User: The target is the nucleoside diphosphate kinase regulator from Burkholderiaceae, and the binder is a nanobody.

Target sequence: MTATKTNTATLYLTELDVTRLERIASRADSAQLEDMLDSLLARATIVAPEEIPTDVVTMNTRLVCNLPGEQAPRNWTLVYPDAADFDAGRLSVLSPVGQALLGARAGQTVSYRLPDGREQQVSVAGIAFQPEASGQYTL

Starting nanobody: EVQLVESGGGLVQAGGSLRLFCAASGFTFRHYAYAWLRQAPGKRREWVALIFLGSGPQYADSVKDRFTISRDNAKNTVSLQMNSLKPEDTAIYFCARFDWTPNMLWGQGTQVTVSS

Modelled complex:
């Protein structure tokens, strides 16, 4: 058993999020984003925005996370790279933690690698705001 | 307009119970998650309980098994049932709504005082 996983639930992505990420990757000529997309698409079930389960971390979803050793939960919004501001809690989908969180479900624990090489786990305590759940399918 | 109003605070003896209410208005209540937080004199505001859109609630270790958060989407209210109260639970209790941005909408708070 590896120390890295643990994202075992079905990975859902919305058609719109995939389309936007592909467009950004193509226009930016970004090998990093293309590699991320290839990895996600190899395992994803892609659905219409109206059909995404309400417990899935989609783009522009605000979620509450728990980190090991921290008593206070973290509040993060998963955003496209141009809207990123880590100090304000807006995590780029290109960051290690952002990549691990896209498509995660409430209740899951995901792993990512810190800049110092350590692996970190983060638990998704729940979804605080999902655009699709509020009827905002094109946010 | 957009606001949260807490009520139900008061003075109670240790071991007692209290139920707090948070009334929401000016927005679509069911689209959001909510929290109760508290601030004791001279201390930083700390989270107490969280209630999400579709998953079960989360509690701070210090109140787990004594406090219960719930929501009523029909009445646009969030509640906090507080049992087995201790003097260290004395604080101003705030209701908060999560937003898609890092900011939260806050109420004005309600005082809970637990005497020994």
């Amino acid at each position: 058993m590896t120390a890295t996983k643990t994202n075992t639930a079905t990975l859902y992505l919305t058609e719109l999020d995939v389309t936007r990420l592909e467009r950004i990757a193509s226009r930016a000529d970004s090998a990093q984003l293309e590699d991320m997309l290839d990895s996600l698409l190899a395992r994803a079930t892609i659905v219409a925005p109206e059909e995404i389960p309400t417990d899935v971390v989609t783009m522009n979803t605000r979620l509450v996370c728990n980190l090991p050793g921290e008593q206070a939960p973290r509040n993060w919004t998963l955003v496209y790279p141009d809207a990123a501001d880590f100090d304000a809690g807006r995590l780029s989908v290109l960051s290690p933690v952002g990549q691990a969180l896209l498509g995660a479900r409430a209740g899951q624990t995901v792993s990512y690698r810190l800049p110092d090489g350590r692996e970190q786990q983060v638990s998704v305590a729940g979804i605080a705001f999902q655009p699709e759940a509020s009827g905002q399918y094109t946010l | 307009e957009v606001q949260l109003v807490e009520s139900g605070g008061g003075l109670v003896q240790a071991g007692g119970s209290l139920r707090l209410f948070c009334a929401a208005s000016g927005f679509t209540f069911r689209h959001y998650a909510y929290a109760w937080l508290r601030q004791a004199p001279g201390k930083r505001r700390e989270w107490v309980a969280l209630i999400f859109l579709g998953s079960g609630p989360q509690y701070a270790d210090s109140v787990k098994d004594r406090f219960t958060i719930s929501r009523d989407n029909a009445k646009n209210t969030v509640s906090l049932q507080m049992n087995s109260l201790k003097p260290e639970d004395t604080a101003i209790y705030f209701c908060a709504r999560f937003d898609w941005t890092p900011n939260m909408l806050w109420g004005q708070g309600t005082q809970v005082t637990v005497s020994s």

How does the starting design sit?

Reply: It lies mainly against the target's strands. All structures and binding changes here come from computation, not the lab. Numbering runs sequentially along each chain rather than by an antibody scheme.

In CDR1, Ala33 forms a backbone-to-backbone hydrogen bond with target Ala128, while His31 and Tyr32 meet target Ser134 and Phe129. Framework Trp47 and CDR2 Leu50 rest against target Pro73. Also in CDR2, Phe52 covers target Val64, Ala125 and Gly126, and Gln58 hydrogen-bonds to target Asn66. CDR3 gathers around target Arg62.

User: Claim: the p.Phe52Leu variant and the starting design bind about equally. True or false?

Reply: False; the variant is predicted to bind worse. No reliable pose emerges. The small target residues beneath Phe52 offer a shallow surface, which a flat ring probably covers better than leucine can. The starting design remains the running best.

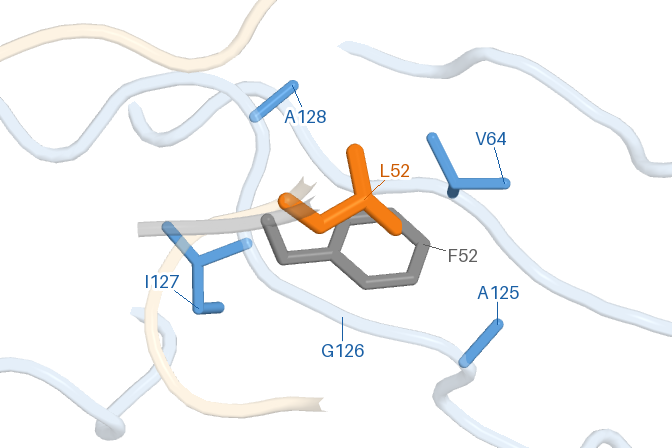
Position 52 in p.Phe52Leu near target Val64, Ala125 and Gly126, with the old side chain gray, the new one orange and target residues blue. Here and below, any dashes link polar atoms that lie close in one sampled model; the text goes by what most predictions agree on, which may be fewer bonds.

User: Does p.Phe52Val + p.Phe98Ile improve, impair or maintain binding?

Reply: It likely impairs it greatly. The ring at 52 goes, along with CDR3's Phe98, which touches target Arg62, Val64, Asn75 and Ala128. Smaller, branched side chains may leave gaps, but the pose is uncertain and their effects can't be separated.

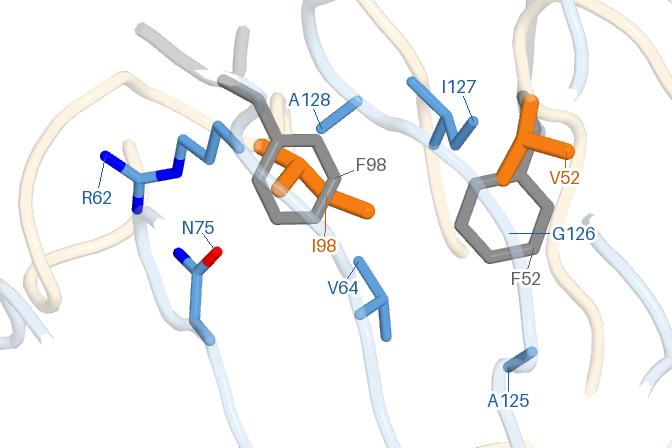
The p.Phe52Val + p.Phe98Ile sites with target Arg62, Val64, Asn75 and Ala125 to Ala128.

User: Is p.His31Met + p.Asp99Trp a gain or a loss?

Reply: Seemingly a large loss in predicted binding. His31 touches target Ser134, and the backbone of CDR3's Asp99 bonds to target Arg62. Both replacements are more hydrophobic, perhaps a poor match for those polar partners, but the model cannot place the variant with confidence.

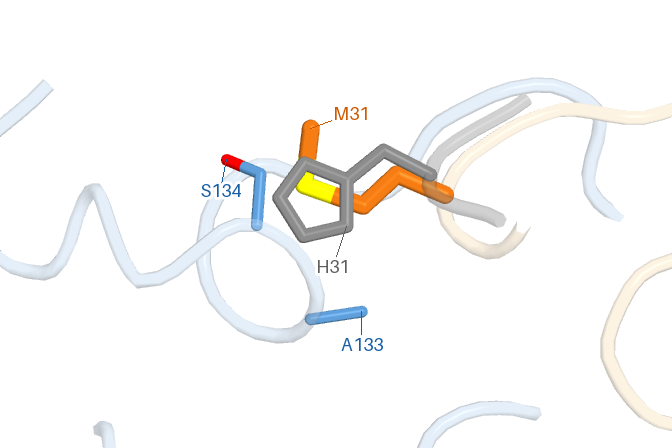
The p.His31Met site beside target Ala133 and Ser134.

User: True or false: p.Leu50Phe + p.Phe52Asp binds about as well as the running best?

Reply: False; it is predicted to bind far worse. No dependable pose remains. Aspartate would bring a charge to the nonpolar patch under Phe52, a plausible cost, though the added bulk beside target Pro73 could also matter.

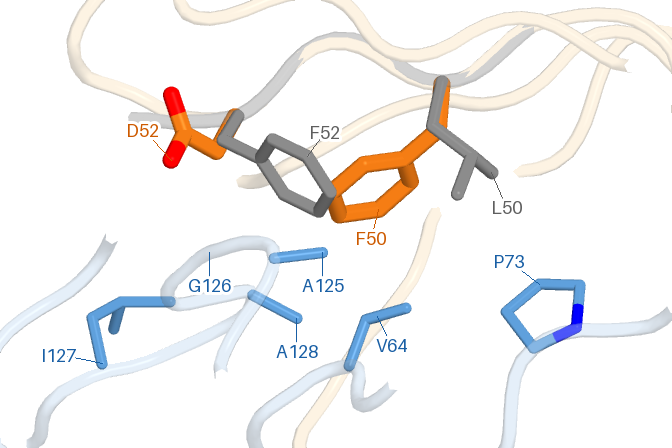
The p.Leu50Phe + p.Phe52Asp variant laid onto the earlier pose, near target Val64, Pro73 and Ala125 to Ala128.

User: Estimate the effect of p.Leu50Trp + p.Leu53Asp.

Reply: It likely impairs binding severely. Leu50 meets target Pro73, while CDR2's Leu53 only grazes target Ile127 to Gln130. Tryptophan may crowd the first site and aspartate may be ill-suited to the largely nonpolar second, but there is no trustworthy pose to check.

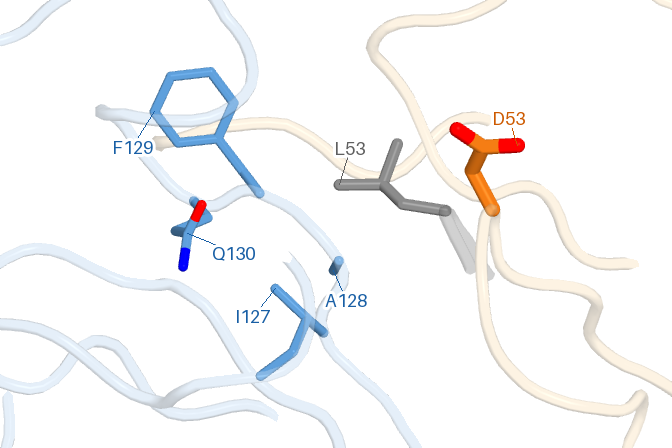
The p.Leu53Asp site beside target Ile127 to Gln130.

User: Gain or loss for p.His31Arg + p.Asp99Trp?

Reply: A large predicted loss. The model again finds no convincing arrangement to replace the contacts with target Ser134 and Arg62. Sharing Trp99 with round three makes that residue a suspect, but position 31 changes both times too.

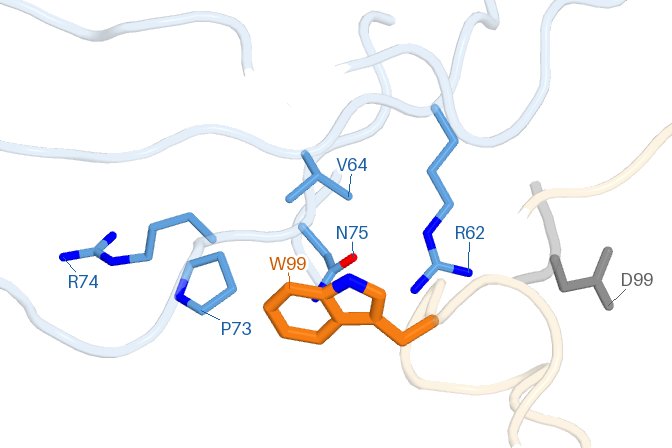
The p.Asp99Trp site, with the variant laid onto the earlier pose, near target Arg62, Val64 and Pro73 to Asn75.

User: Claim: p.Ala33Gly + p.Phe98Pro leaves binding about unchanged.

Reply: False; predicted binding is worse. Gly33 keeps the backbone bond to target Ala128 but loses alanine's packing there. Pro98 still touches target Arg62 and Ala128, but not Val64 or Asn75. Phe52 and Leu53 pick up target Ile127 and Phe129, apparently without making up the difference.

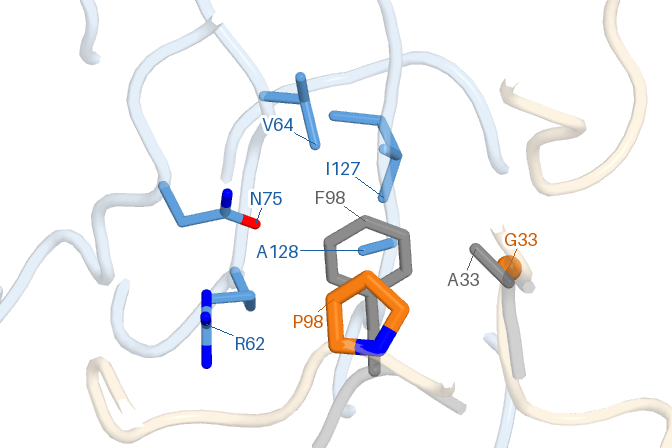
The p.Ala33Gly + p.Phe98Pro sites with target Arg62, Val64, Asn75, Ile127 and Ala128.

User: Does p.Leu50Tyr + p.Asp99Asn improve, impair or maintain binding?

Reply: It likely maintains it. Position 50 shifts from target Pro73 to Val64, and Asn99 keeps the backbone bond to target Arg62, which needs no charged side chain. New packing, including Trp100 against target Leu139, may offset the lost backbone bonds of Ala33 and Asn103. Neither mutation is kept.

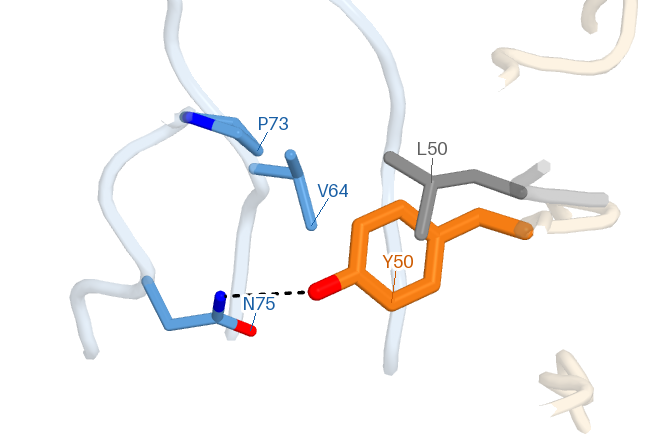
The p.Leu50Tyr site with target Val64, Pro73 and Asn75.

User: Is p.Leu53Arg + p.Trp100Gln a gain or a loss?

Reply: Seemingly a loss in the predictions. Arg53 reaches target Thr54 instead of the Ile127 region. In CDR3, Gln100 retains tryptophan's contact with target Phe129 and backbone bond to Thr77, and adds Leu139. These contacts don't explain the drop.

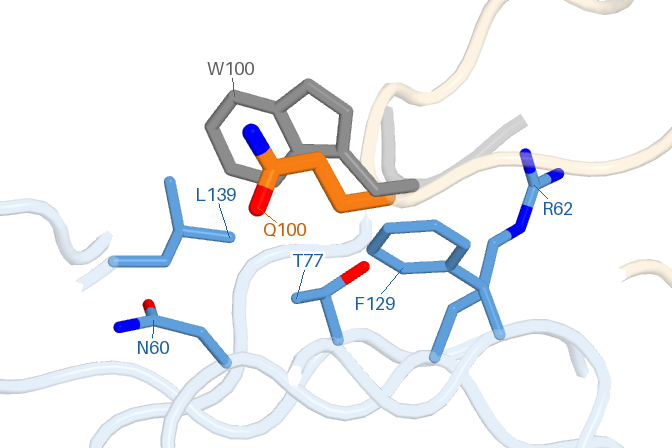
The p.Trp100Gln site with target Asn60, Arg62, Thr77, Phe129 and Leu139.

User: True or false: p.Phe98Pro alone binds about like the running best?

Reply: False; it is predicted to bind better, and becomes the running best. Pro98 holds none of phenylalanine's contacts steadily. Trp100 moves from target Thr77 and Phe129 toward Arg62, and Asp99 loses its backbone bond. Proline restricts the backbone, so the benefit may lie in loop shape. This also suggests that Gly33 is the costly part of round seven.

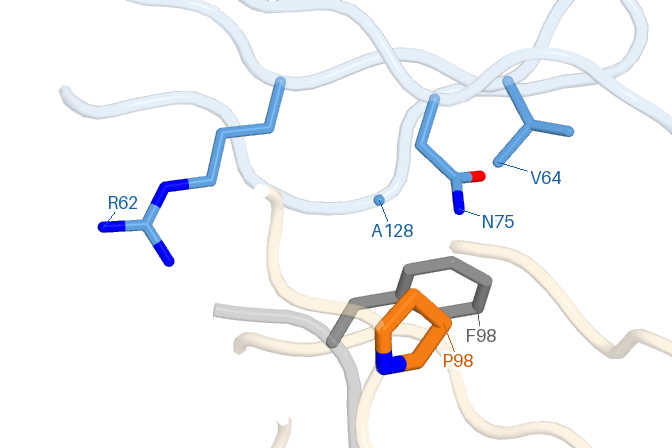
The p.Phe98Pro site with target Arg62, Val64, Asn75 and Ala128.

User: Estimate what p.Ser55Tyr does.

Reply: It likely impairs binding greatly. CDR2's Ser55 just brushes target Ala106, Ala125 and Gly126. There may be no room for a large ring, although the variant's pose is too uncertain to show a clash.

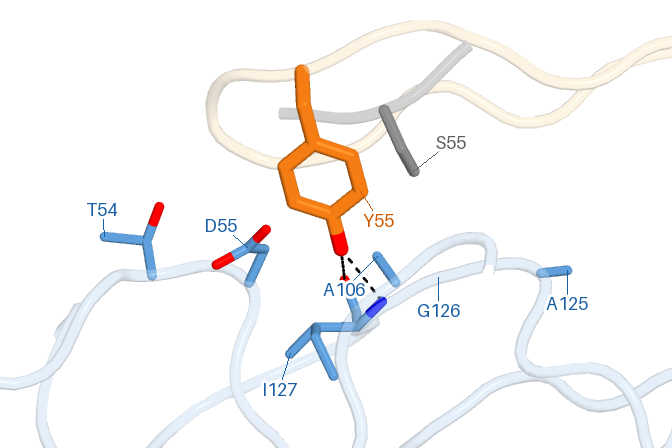
The p.Ser55Tyr site near target Thr54, Asp55, Ala106 and Ala125 to Ile127.

User: Gain or loss for p.Trp100Tyr?

Reply: A predicted gain, and it is carried forward. Trp100 lies against target Arg62, Leu63, Asn75, Trp76 and Ala128 and bonds to the Asn75 backbone, whereas Tyr100 has no consistent partner. Asp99 gains contact with target Ala128 and Phe129, while Leu50 leaves Pro73. The smaller ring may let CDR3 settle differently, but the contacts give no clear explanation.

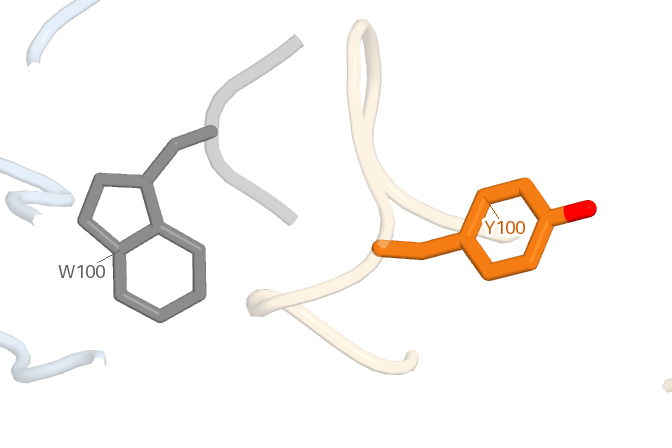
The p.Trp100Tyr site, with the old binder laid onto the new pose and no target residue close enough to draw.

User: Claim: p.His31Asn binds about as well as the running best.

Reply: False; it is expected to bind worse. Asn31 still meets target Ser134, but CDR3 shifts. Tyr100 gains a backbone bond to target Thr77, while Asp99 loses the salt bridge it now has with target Arg62. That indirect loss may be the cost.

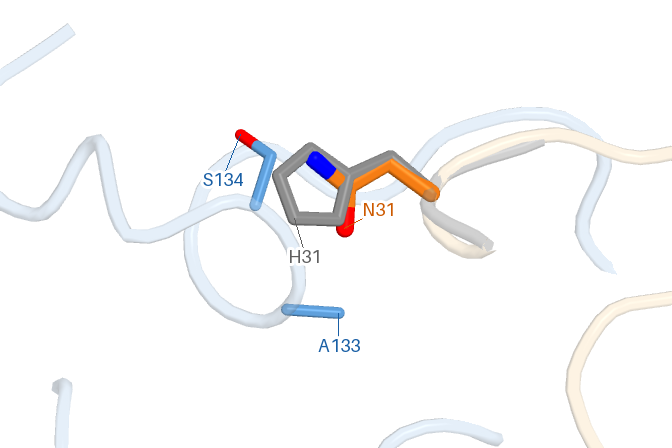
The p.His31Asn site beside target Ala133 and Ser134.

User: Does p.Phe52Tyr + p.Leu53Trp improve, impair or maintain binding?

Reply: It likely impairs it heavily. In the running best, Leu53 rests against target Ile127 and bonds to it backbone to backbone. A hydroxyl on the neighbouring ring or a bulky Trp53 could disturb this close fit; with no reliable pose, neither can be singled out.

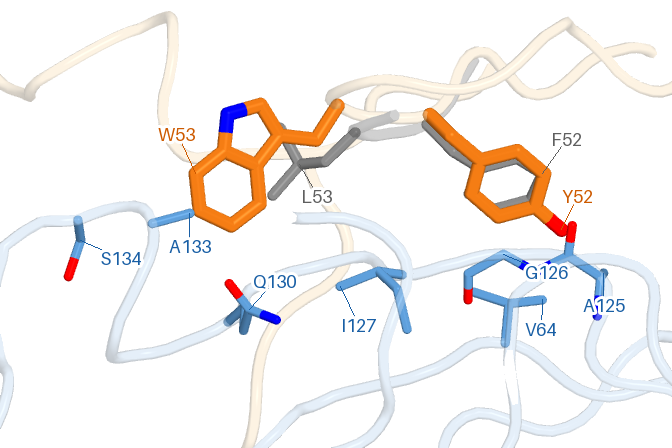
The p.Phe52Tyr + p.Leu53Trp variant laid onto the earlier pose, near target Val64, Ala125 to Ile127 and Gln130.

User: Is p.Asp99Glu a gain or a loss?

Reply: Seemingly a loss in modelled binding. Asp99 has a salt bridge and backbone bond to target Arg62, and touches Ala128 and Phe129. Glu99 only skims target Arg62 and Asn75. The charge is the same, but the extra methylene seems to misplace it in this loop.

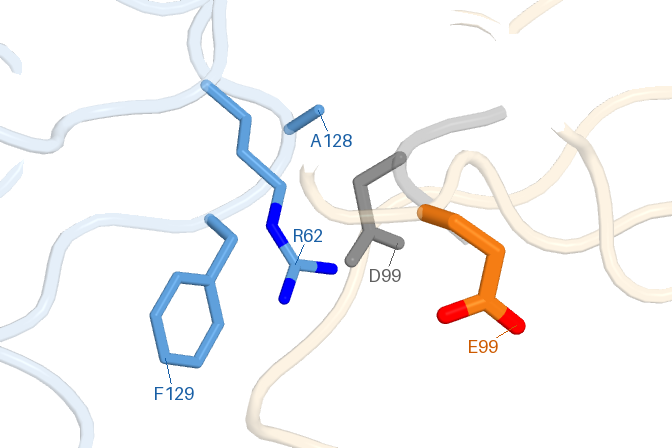
The p.Asp99Glu site with target Arg62, Ala128 and Phe129.

User: True or false: p.Thr101Gly + p.Met104Leu binds about like the running best?

Reply: False; it is predicted to bind better, and both CDR3 mutations stay. Thr101 hardly reaches target Arg62, whereas the Gly101 backbone bonds to target Asn75 and Thr77. Position 104 only grazes target Asn75 either way. Glycine's flexibility may allow a closer approach, but no variant separates the two mutations.

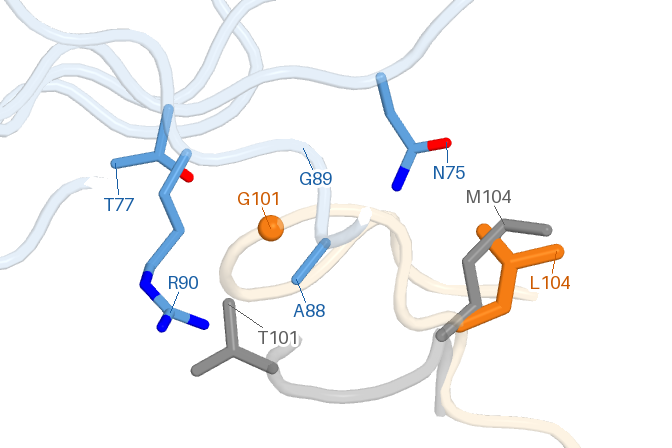
The p.Thr101Gly + p.Met104Leu sites, with the old binder laid onto the new pose, near target Asn75, Thr77 and Ala88 to Arg90.

User: Estimate the effect of p.Leu53Ile + p.Pro102Asp.

Reply: It likely improves binding, and the pair joins the running best. Ile53 loses the backbone bond to target Ile127 and makes only light contact. CDR3's Pro102 simply touches target Ala88, while Asp102 also meets Gly89 and forms backbone bonds with Asn75 and Ala88. Replacing proline frees a backbone NH, which may help, though the credit belongs to the pair.

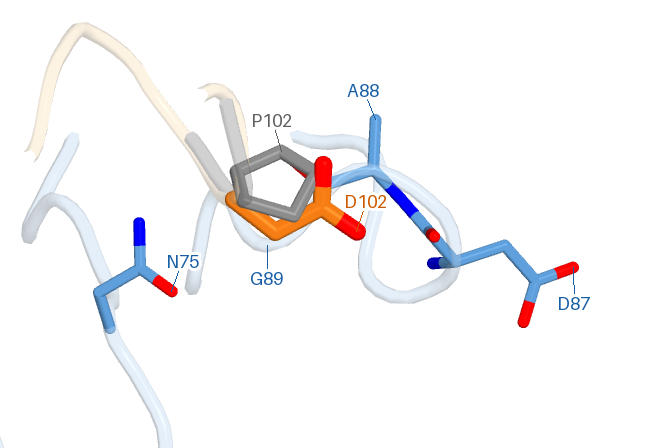
The p.Pro102Asp site with target Asn75 and Asp87 to Gly89.

User: Gain or loss for p.Asp99Glu on this running best?

Reply: Seemingly neither; a predicted wash. Both residues form the salt bridge with target Arg62. Unlike in round fifteen, the altered loop appears to accommodate the longer side chain. Asp99 stays.

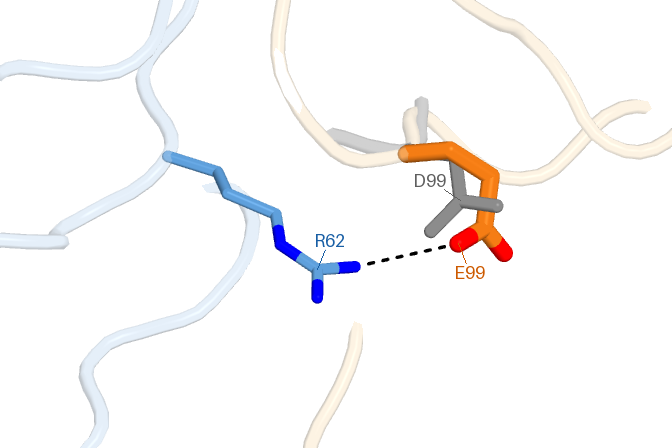
The p.Asp99Glu site beside target Arg62.

User: Which design is best overall, and what does this target want?

Reply: The best carries p.Leu53Ile + p.Phe98Pro + p.Trp100Tyr + p.Thr101Gly + p.Pro102Asp + p.Met104Leu. It has a confidently modelled interface and is predicted to bind far better than the start.

Final nanobody: EVQLVESGGGLVQAGGSLRLFCAASGFTFRHYAYAWLRQAPGKRREWVALIFIGSGPQYADSVKDRFTISRDNAKNTVSLQMNSLKPEDTAIYFCARPDYGDNLLWGQGTQVTVSS

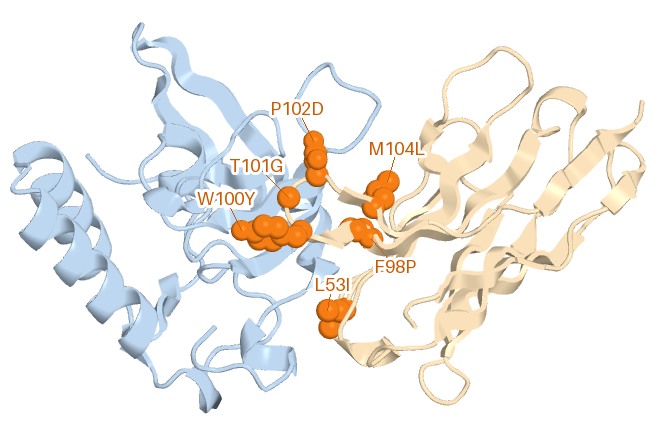
The final complex, with the target pale blue, the binder pale orange and side chains that differ from the start as orange spheres.

The predictions favor keeping the original anchors: Phe52's ring over target Val64, Ala125 and Gly126, Ala33 against target Ala128, and His31 beside target Ser134. Tyr32, Trp47, Leu50 and Gln58 also hold their places.

In CDR3, they favor proline at 98 and an acid at 99 that can reach target Arg62, which Arg97's like charge also approaches. Tyr100 ends up against target Thr77, Val79 and Arg90. Gly101, Asp102 and Asn103 offer their backbones to target Asn75, with further bonds from Gly101 to Thr77 and from Asp102 to Ala88.

The predictions disfavor leucine at 52, a large ring at 55 and asparagine at 31. With less certainty, since these come paired with other mutations, they also disfavor other replacements at 52, glycine at 33, tryptophan at 99, and charged or bulky residues at 53.